Interviewer: Let's begin with the surface the binder covers: mostly helical, with a short loop at one edge, and a mix of acidic, greasy and aromatic side chains. It belongs to an HxlR family transcriptional regulator from Streptomyces, a family of DNA-binding proteins. The binder is a nanobody, its residues numbered straight along the chain.
Target sequence: MVHRRHDPDVCGVTAAIAVIEGKWKTTLLWLLESGPHRPAALRRQVPGLTEKVLTVALREMEADGLVHREVHDVLPPKTVYSLTGFGRDLAEALGPLSDWGYRRLEKMTEAEAEAS
Starting nanobody: QVQLQESGGGLVQAGGSLRLSCAKSGRTEHLHTTGWFRQAPGKEREFVAAIFWRSGGTNYADSVKGRFTILRDKGMNTAYLQMNSLEPEDTAVYYCAATRPRTTNENLFAFWGQGTQVTVSS

Structure prediction before any mutation:
Amino acid sequence: MVHRRHDPDVCGVTAAIAVIEGKWKTTLLWLLESGPHRPAALRRQVPGLTEKVLTVALREMEADGLVHREVHDVLPPKTVYSLTGFGRDLAEALGPLSDWGYRRLEKMTEAEAEAS
Amino acid sequence: QVQLQESGGGLVQAGGSLRLSCAKSGRTEHLHTTGWFRQAPGKEREFVAAIFWRSGGTNYADSVKGRFTILRDKGMNTAYLQMNSLEPEDTAVYYCAATRPRTTNENLFAFWGQGTQVTVSS
């Protein structure tokens, strides 16, 4: 993934997209909206998501201020991820964009049906 | 922040009908799928039906096609499962679930109700 540098002239949409780039981050955002999760639970819910890929994604999301990592002092130690307030704000802001995305997918389906 | 409340379960004779309701409250504006899952004793939870909230598109498990109908009332923010021609094999706890993406994959449903029991006697 390629991040633009922090340019004061960058478009706000471009800045927002940069924090959700990649295959898994939007899915992780939606899952964490239901509440805190341990990494193992996130992996179970998303087939194809390896531990290494999940760890990198969560670390990047934490660095971008979207998730909070908490380590519970119990045996065995328990790591739990949850959304920050900023992460919840992002999830809400993506709603209208998701609506637009589904309208686009419907247009693609209509075009394919006409071509067949 | 999202709450799902099922109602309408109960005991019914084989061949009978029931209507389940799922009232959604909280931050539900962009939940694009609402659906029903069920779990019979000793079995894994399985998909029953789903409705895509914006389009009204529906999906059903093969075992319930033609007998069950999922409906929505956008004004009441409520989904319904009309269950007709009930069989003893339909006996289960029925769960309402909702999530942001359009999907029927149980693993991607983020929000779940507590479940309502449906019992079909022979």
Which parts meet?

Designer: In the starting model, nanobody Arg27 and His30 lie near target Glu92, Gly95 and Pro96, and His32 reaches Asp99 and Tyr102. The third loop does most of the work: Arg100 pairs with target Glu33, Pro101 rests on Trp30, Arg102 meets Tyr102 and Glu106, and Phe111 sits against Glu33 and Ser34. Everything here about structure and binding is inferred by computation; none of it has been measured.

Interviewer: The first mutant is Arg102→Tyr plus Phe111→Val. What is at stake?

Designer: Arg102 makes a salt bridge with target Glu106, packs against Tyr102 and hydrogen-bonds to it through its backbone. Phe111 packs on Glu33 and Ser34. The double mutant is predicted to bind far worse, so the parent sequence stays. The model finds no reliable placement, so there are no new contacts to read. Lost charge at 102 or lost bulk at 111 could each contribute; this pair can't separate them.

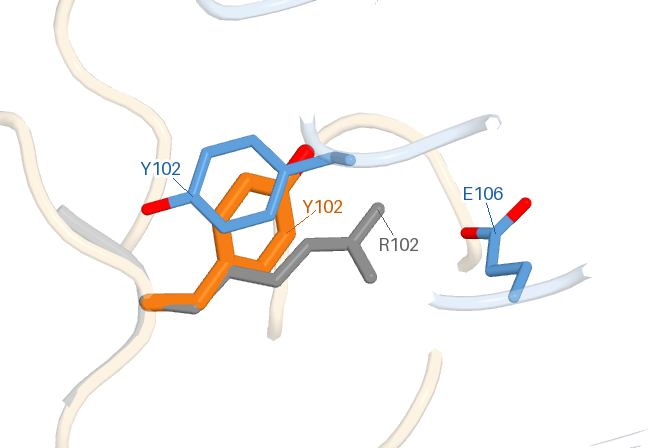
Nanobody Arg102→Tyr near target Tyr102 and Glu106, laid onto the earlier design's pose, with the old side chain gray, the new one orange and the target's residues blue. The close-ups each come from a single predicted structure, whose polar contacts are dashed; the discussion ignores those that don't recur across predictions.

Interviewer: And Arg102→Tyr by itself, with Phe111 intact?

Designer: The same contacts with Tyr102 and Glu106 are at risk. Alone, this mutation is still predicted to diminish binding greatly, and the parent sequence is kept. Again the pose can't be trusted. Tyrosine lacks arginine's positive charge, which probably matters beside an acidic residue.

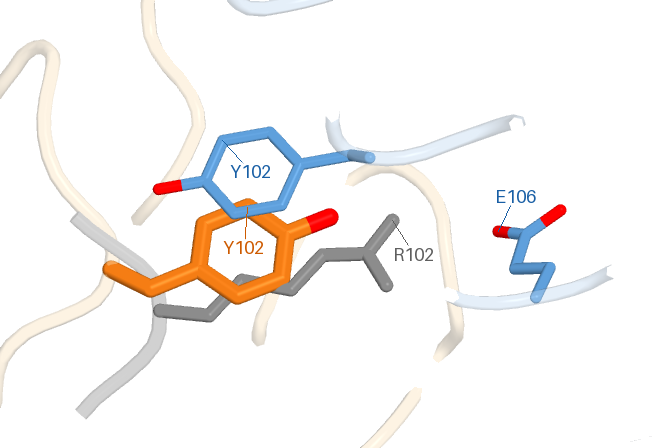
Nanobody Arg102→Tyr with target Tyr102 and Glu106.

Interviewer: Next is Arg54→Ser, in the second loop.

Designer: Arg54 packs on target Asp99 but also sits close to Arg103, a like charge. In silico the mutant performs about as well as the parent sequence, which is retained. Ser54 only grazes Glu106, while His30 gains packing on Asp99 and His32 a hydrogen bond to Ser98. Perhaps losing an attraction and a repulsion together roughly cancels out.

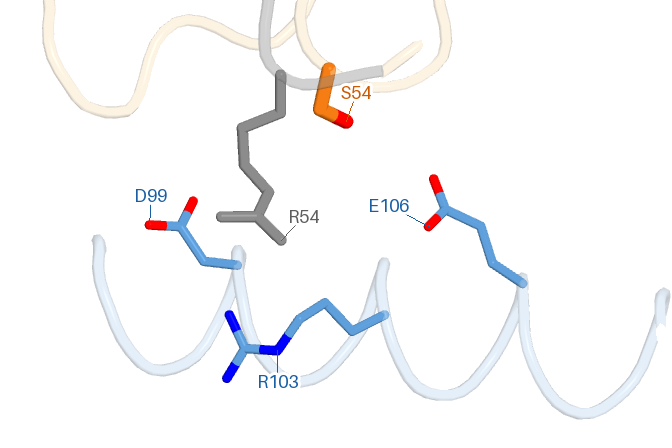
Nanobody Arg54→Ser with target Asp99, Arg103 and Glu106.

Interviewer: What about Pro101→Ile in the third loop?

Designer: Pro101 packs on target Trp30. The mutant outperforms the parent sequence in silico and takes its place. Ile101 rests on the same tryptophan, so the contact list hardly explains the gain; a larger greasy side chain may simply suit that aromatic surface better.

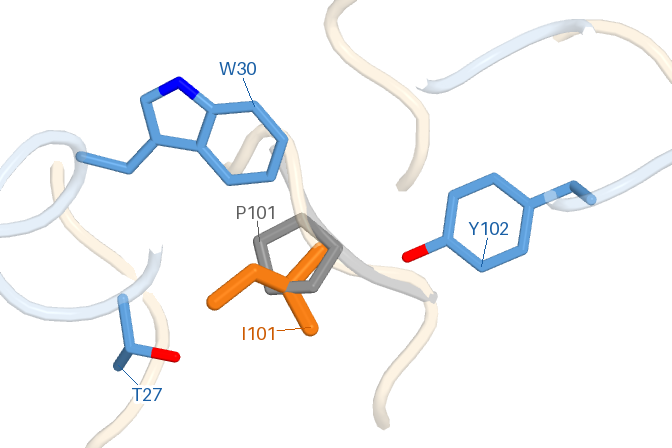
Nanobody Pro101→Ile with target Thr27, Trp30 and Tyr102.

Interviewer: His30→Lys puts a full positive charge near Asp99. Does that pay?

Designer: In the new parent sequence, His30 packs on target Gly95, Pro96 and Asp99 and hydrogen-bonds to Asp99. The lysine mutant is predicted to bind far worse and is dropped. Lys30 does form a salt bridge with Asp99, but the packing is gone. The likely reason is that a flexible charged chain can't replace a flat aromatic ring here.

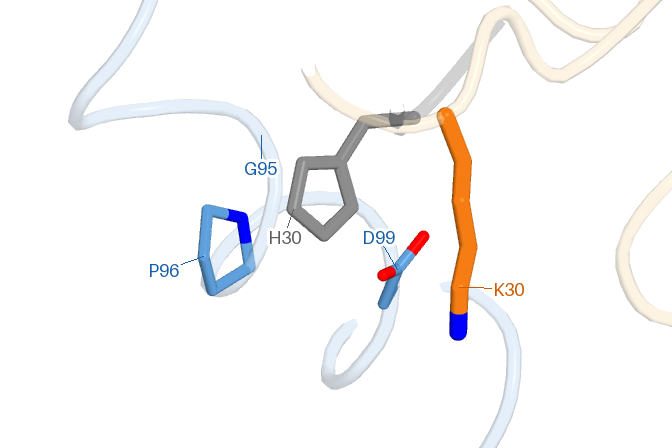
Nanobody His30→Lys with target Gly95, Pro96 and Asp99.

Interviewer: Then a gentler swap, Arg27→Lys.

Designer: Arg27 packs on target Glu92 and forms a salt bridge with it. Predicted binding is essentially unchanged, and the parent sequence stays. Lys27 keeps both contacts, as one might expect when the charge is preserved, although Arg100 loses a salt bridge of its own to Glu92.

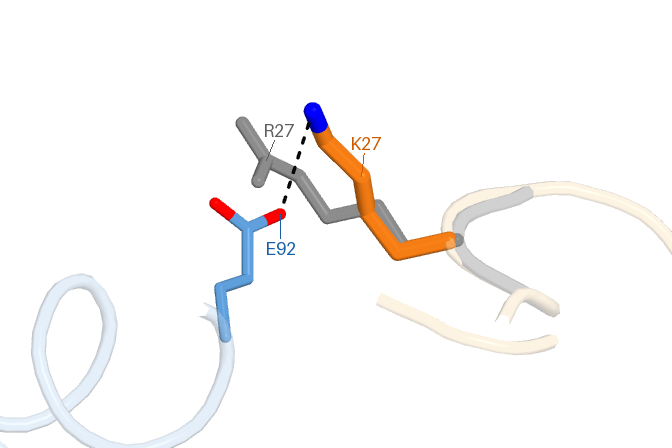
Nanobody Arg27→Lys with target Glu92.

Interviewer: Asn107→Gln comes together with Phe111→Val. What do the old residues hold?

Designer: Asn107 packs on target Gln45 and hydrogen-bonds to it through its backbone; Phe111 still covers Glu33 and Ser34. The pair badly underperforms the parent sequence in silico and is discarded. With no dependable pose, the contacts are silent. Valine's smaller bulk is one suspect and glutamine's extra length another, but the blame can't be divided.

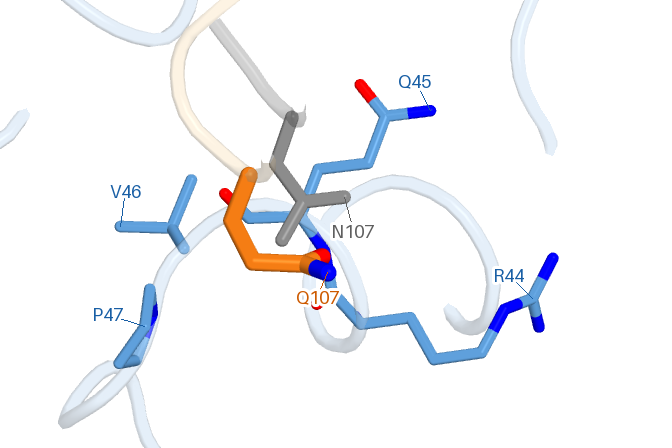
Nanobody Asn107→Gln with target Arg44, Gln45, Val46 and Pro47.

Interviewer: Arg54→Ser again, now with Ile101 in place?

Designer: Yes, and here Arg54 makes only slight contact with target Asp99. Once more the mutant is predicted to bind about equally well, so nothing is carried forward. Ser54 lightly touches Glu106 instead. One weak contact replaces another, which fits the flat result.

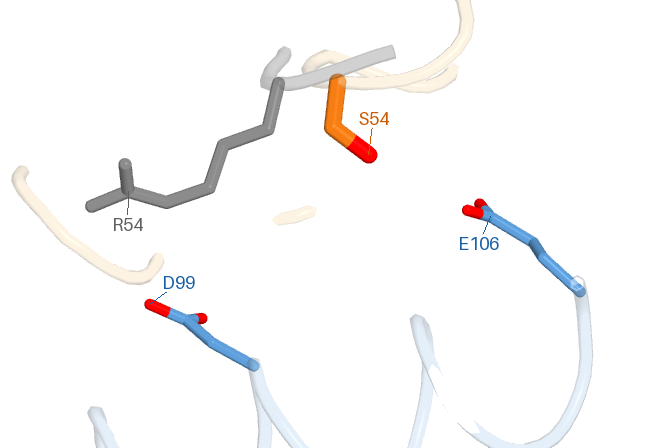
Nanobody Arg54→Ser with target Asp99 and Glu106.

Interviewer: Arg27→Phe plus Gly57→Ser gives up a charge beside Glu92. What happens?

Designer: Arg27 has its packing and salt bridge with target Glu92; Gly57 has no steady contact. This double mutant is predicted to boost binding and becomes the parent sequence. Phe27 still packs on Glu92, Ser57 touches nothing steadily, and His30 gains a side-chain hydrogen bond to Gly95's backbone. Yet Arg100 loses its salt bridge with Glu92, and Arg102 the one with Glu106. Packing may count for more than charge at position 27, but the two mutations aren't tested apart.

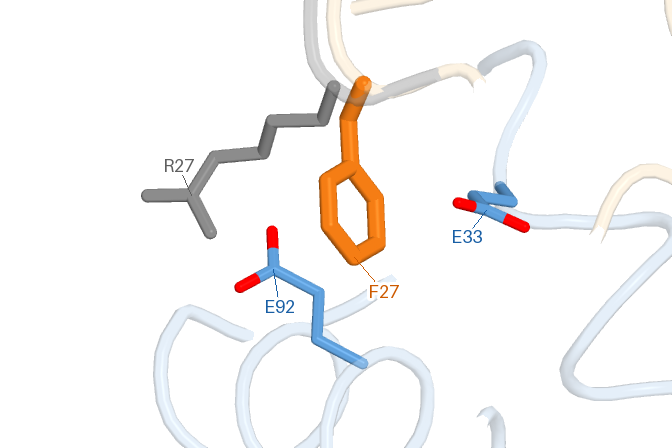
Nanobody Arg27→Phe with target Glu33 and Glu92.

Interviewer: Ser55→Tyr plus Arg100→Trp brings in two large aromatics.

Designer: Ser55 merely brushes target Glu106, whereas Arg100 packs on Trp30 and Glu33 and forms a salt bridge with Glu33. Predicted binding falls sharply, and the parent sequence stands. The model can't settle on a pose. Tryptophan can't supply arginine's charge to Glu33, a plausible cause, though Tyr55 may share in the loss.

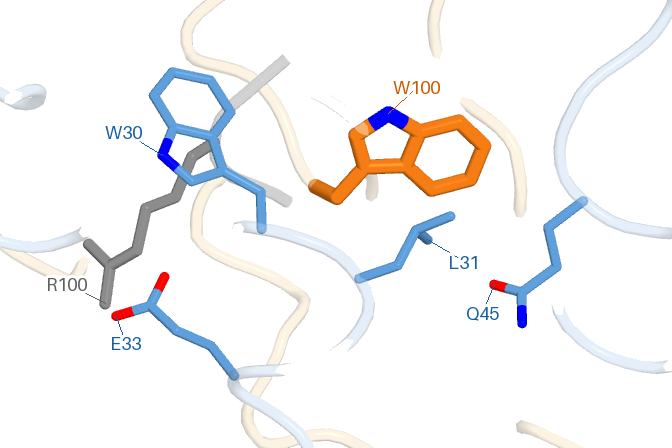
Nanobody Arg100→Trp with target Trp30, Leu31, Glu33 and Gln45.

Interviewer: Could Ala110→Tyr gain contact area?

Designer: Ala110 offers a backbone hydrogen bond to target Ser34. Tyr110 keeps that bond and adds packing on Trp30, Leu31 and Ser34, yet the mutant is predicted to bind far worse and goes no further. The contacts don't explain this; perhaps the spot is too tight for so large a side chain.

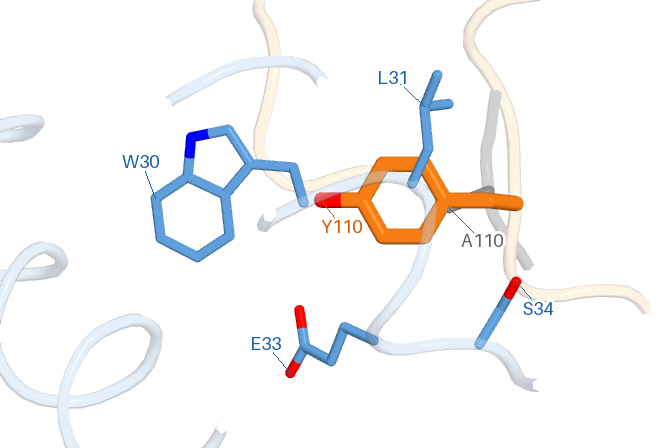
Nanobody Ala110→Tyr with target Trp30, Leu31, Glu33 and Ser34.

Interviewer: Leu108→Ile looks almost trivial by comparison.

Designer: Leu108 lightly touches target Thr27, Leu31 and Gln45. Even so, the mutant is predicted to bind worse, and the parent sequence is kept. Ile108 still grazes Leu31 and Gln45 but misses Thr27. Both side chains are greasy and equal in size, so the difference in shape is the likelier reason.

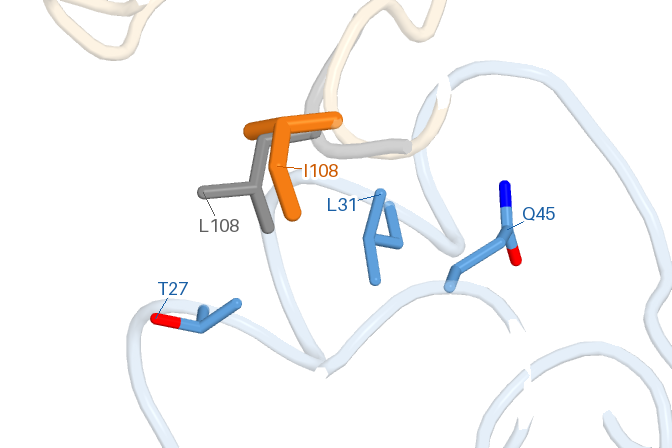
Nanobody Leu108→Ile with target Thr27, Leu31 and Gln45.

Interviewer: Asn107→Gly removes a side chain altogether.

Designer: It does, and Asn107 packs on target Gln45. The glycine mutant outperforms the parent sequence in silico and replaces it. Gly107 makes a backbone hydrogen bond to Gln45, and neighbouring Asn105 now packs on Pro47. Glycine's small size and flexibility may let the loop settle more closely.

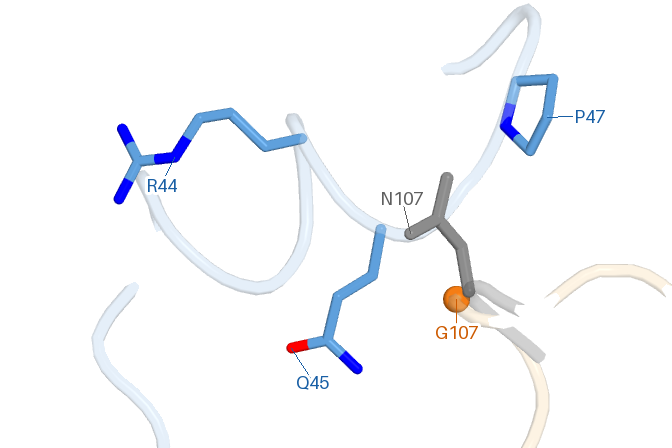
Nanobody Asn107→Gly with target Arg44, Gln45 and Pro47.

Interviewer: Now Arg100→Leu plus Gly107→Val.

Designer: Arg100 holds target Trp30 and Glu33, with its salt bridge to Glu33, and Gly107 has the backbone bond to Gln45. The mutant is predicted to bind far worse, so both mutations are rejected. No pose is firm enough to interpret. Leucine brings no charge to Glu33 and valine adds bulk at 107; either could hurt.

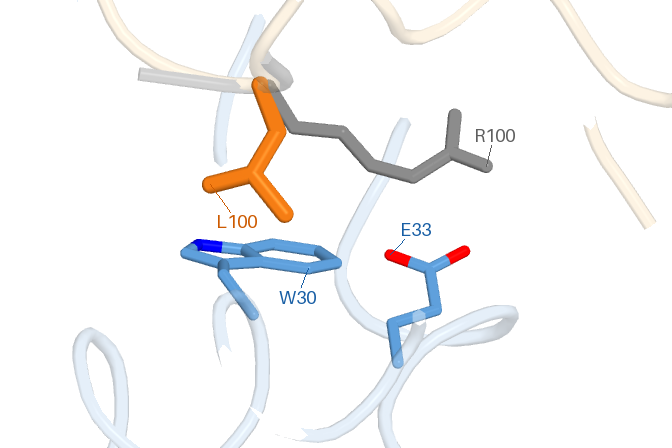
Nanobody Arg100→Leu with target Trp30 and Glu33, laid onto the earlier design's pose.

Interviewer: Arg100→Lys at least keeps the charge, but it comes with Leu108→Ala.

Designer: Arg100 has the same contacts as before, and Leu108 now packs on target Val46. The pair is predicted to diminish binding severely, leaving the parent sequence in place. The pose is again unreliable. Alanine gives up most of leucine's greasy surface, which may matter, but lysine's part can't be ruled out.

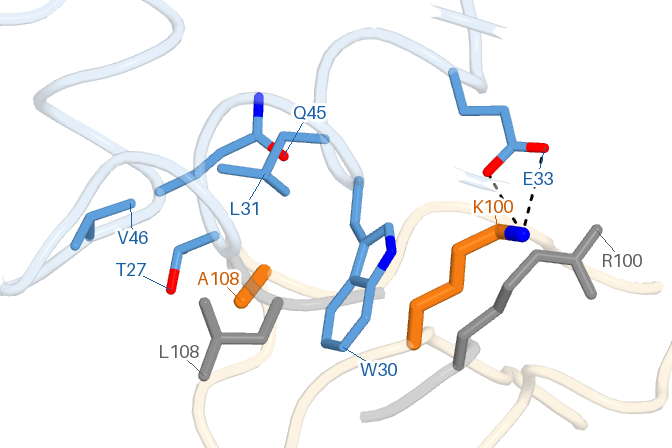
Nanobody Arg100→Lys and Leu108→Ala with target Thr27, Trp30, Leu31, Glu33, Gln45 and Val46.

Interviewer: How does Phe27→Gly plus Ala110→Ser fare?

Designer: Phe27 packs on target Glu92, and Ala110 has its backbone bond to Ser34. The double mutant underperforms in silico and isn't adopted. Gly27 has no steady contact, while Ser110 keeps the old bond and adds a side-chain one to Trp30's backbone. The lost packing at 27 is the likelier cause, though not an isolated one.

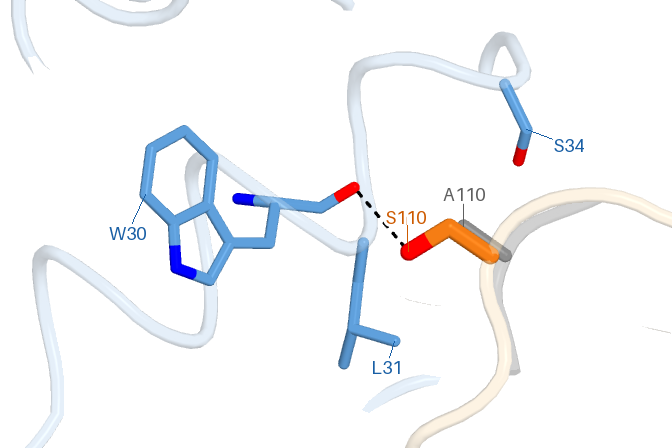
Nanobody Ala110→Ser with target Trp30, Leu31 and Ser34.

Interviewer: Arg100→Asn plus Ile101→Val?

Designer: Arg100 still packs on target Trp30 and Glu33 and pairs with Glu33; Ile101 packs on Thr27 and Trp30. Predicted binding drops steeply, and the parent sequence survives. There is no trustworthy pose. Asparagine is shorter and uncharged, a probable handicap beside Glu33, but valine's contribution is unknown.

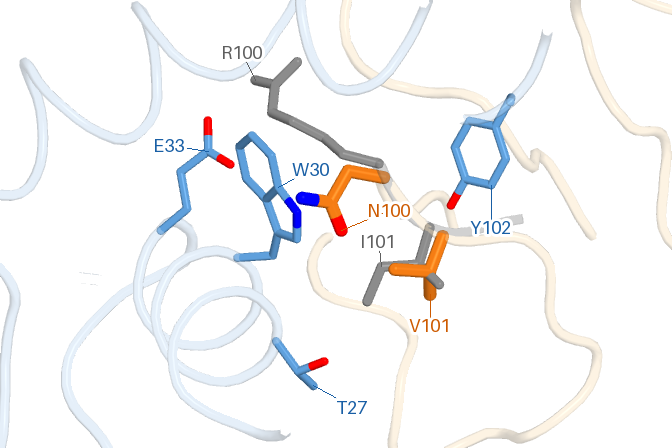
Nanobody Arg100→Asn and Ile101→Val with target Thr27, Trp30, Glu33 and Tyr102, laid onto the earlier design's pose.

Interviewer: And Arg54→Leu plus Asn105→Val?

Designer: Arg54 sits near the like charge of target Arg103, and Asn105 packs on Pro47. Together the mutations are predicted to bind better and are carried forward. Leu54 barely meets Asp99; Val105 still packs on Pro47. A greasier residue may suit that proline, but the pair leaves the credit unassigned.

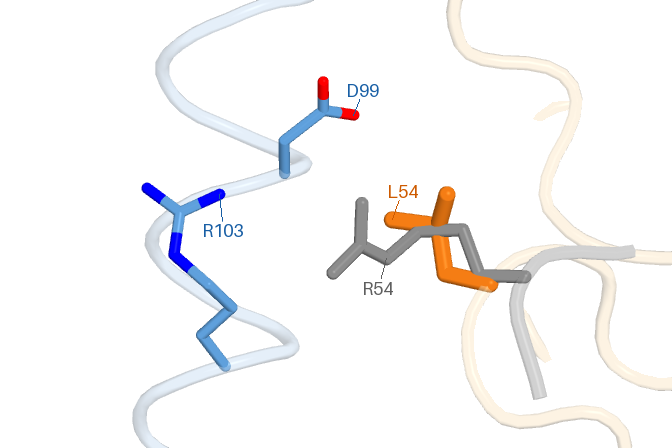
Nanobody Arg54→Leu with target Asp99 and Arg103.

Interviewer: So which sequence comes out on top?

Designer: This last parent sequence is the overall best, predicted to bind far better than the start, with a confidently modelled interface. It carries Arg27→Phe, Arg54→Leu, Gly57→Ser, Pro101→Ile, Asn105→Val and Asn107→Gly.
Final nanobody: QVQLQESGGGLVQAGGSLRLSCAKSGFTEHLHTTGWFRQAPGKEREFVAAIFWLSGSTNYADSVKGRFTILRDKGMNTAYLQMNSLEPEDTAVYYCAATRIRTTVEGLFAFWGQGTQVTVSS

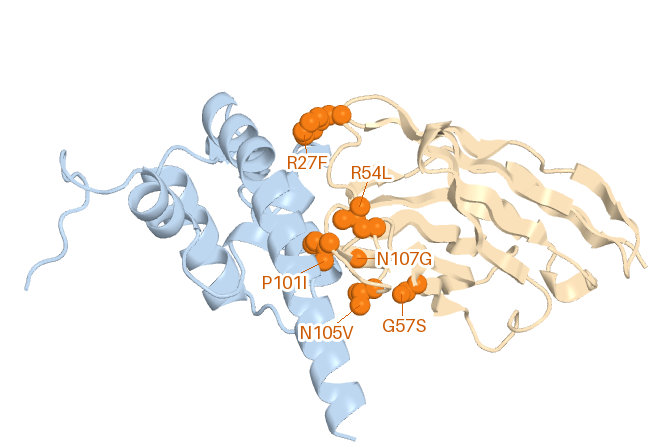
The whole final complex, with the target pale blue, the nanobody pale orange and the side chains that differ from the start as orange spheres.

Interviewer: What does this target want from a binder?

Designer: The predictions favor a third loop that keeps Arg100 against Glu33 and Trp30. All four replacements there do far worse, lysine included, though each has a partner mutation. Arg102 also looks worth keeping beside Tyr102; its salt bridge to Glu106 seems dispensable, since a better mutant lacks it. Position 101 favors greasy isoleucine over proline on Trp30, 107 favors glycine near Gln45, and 108 favors leucine over isoleucine. At 110, small is safer than tyrosine. Phe111 is best left alone, although valine is never tried there by itself.

In the first loop, His30 should stay aromatic against Gly95 and Pro96, because lysine's salt bridge doesn't compensate. Position 27 tolerates lysine, and phenylalanine appears in a better pair. Position 54 is forgiving: serine changes nothing, and leucine's value is tangled with that of Val105 near Pro47. Above all, avoid trading a fitted side chain for mere charge or bulk: on this surface, an extra contact in the model doesn't guarantee better predicted binding.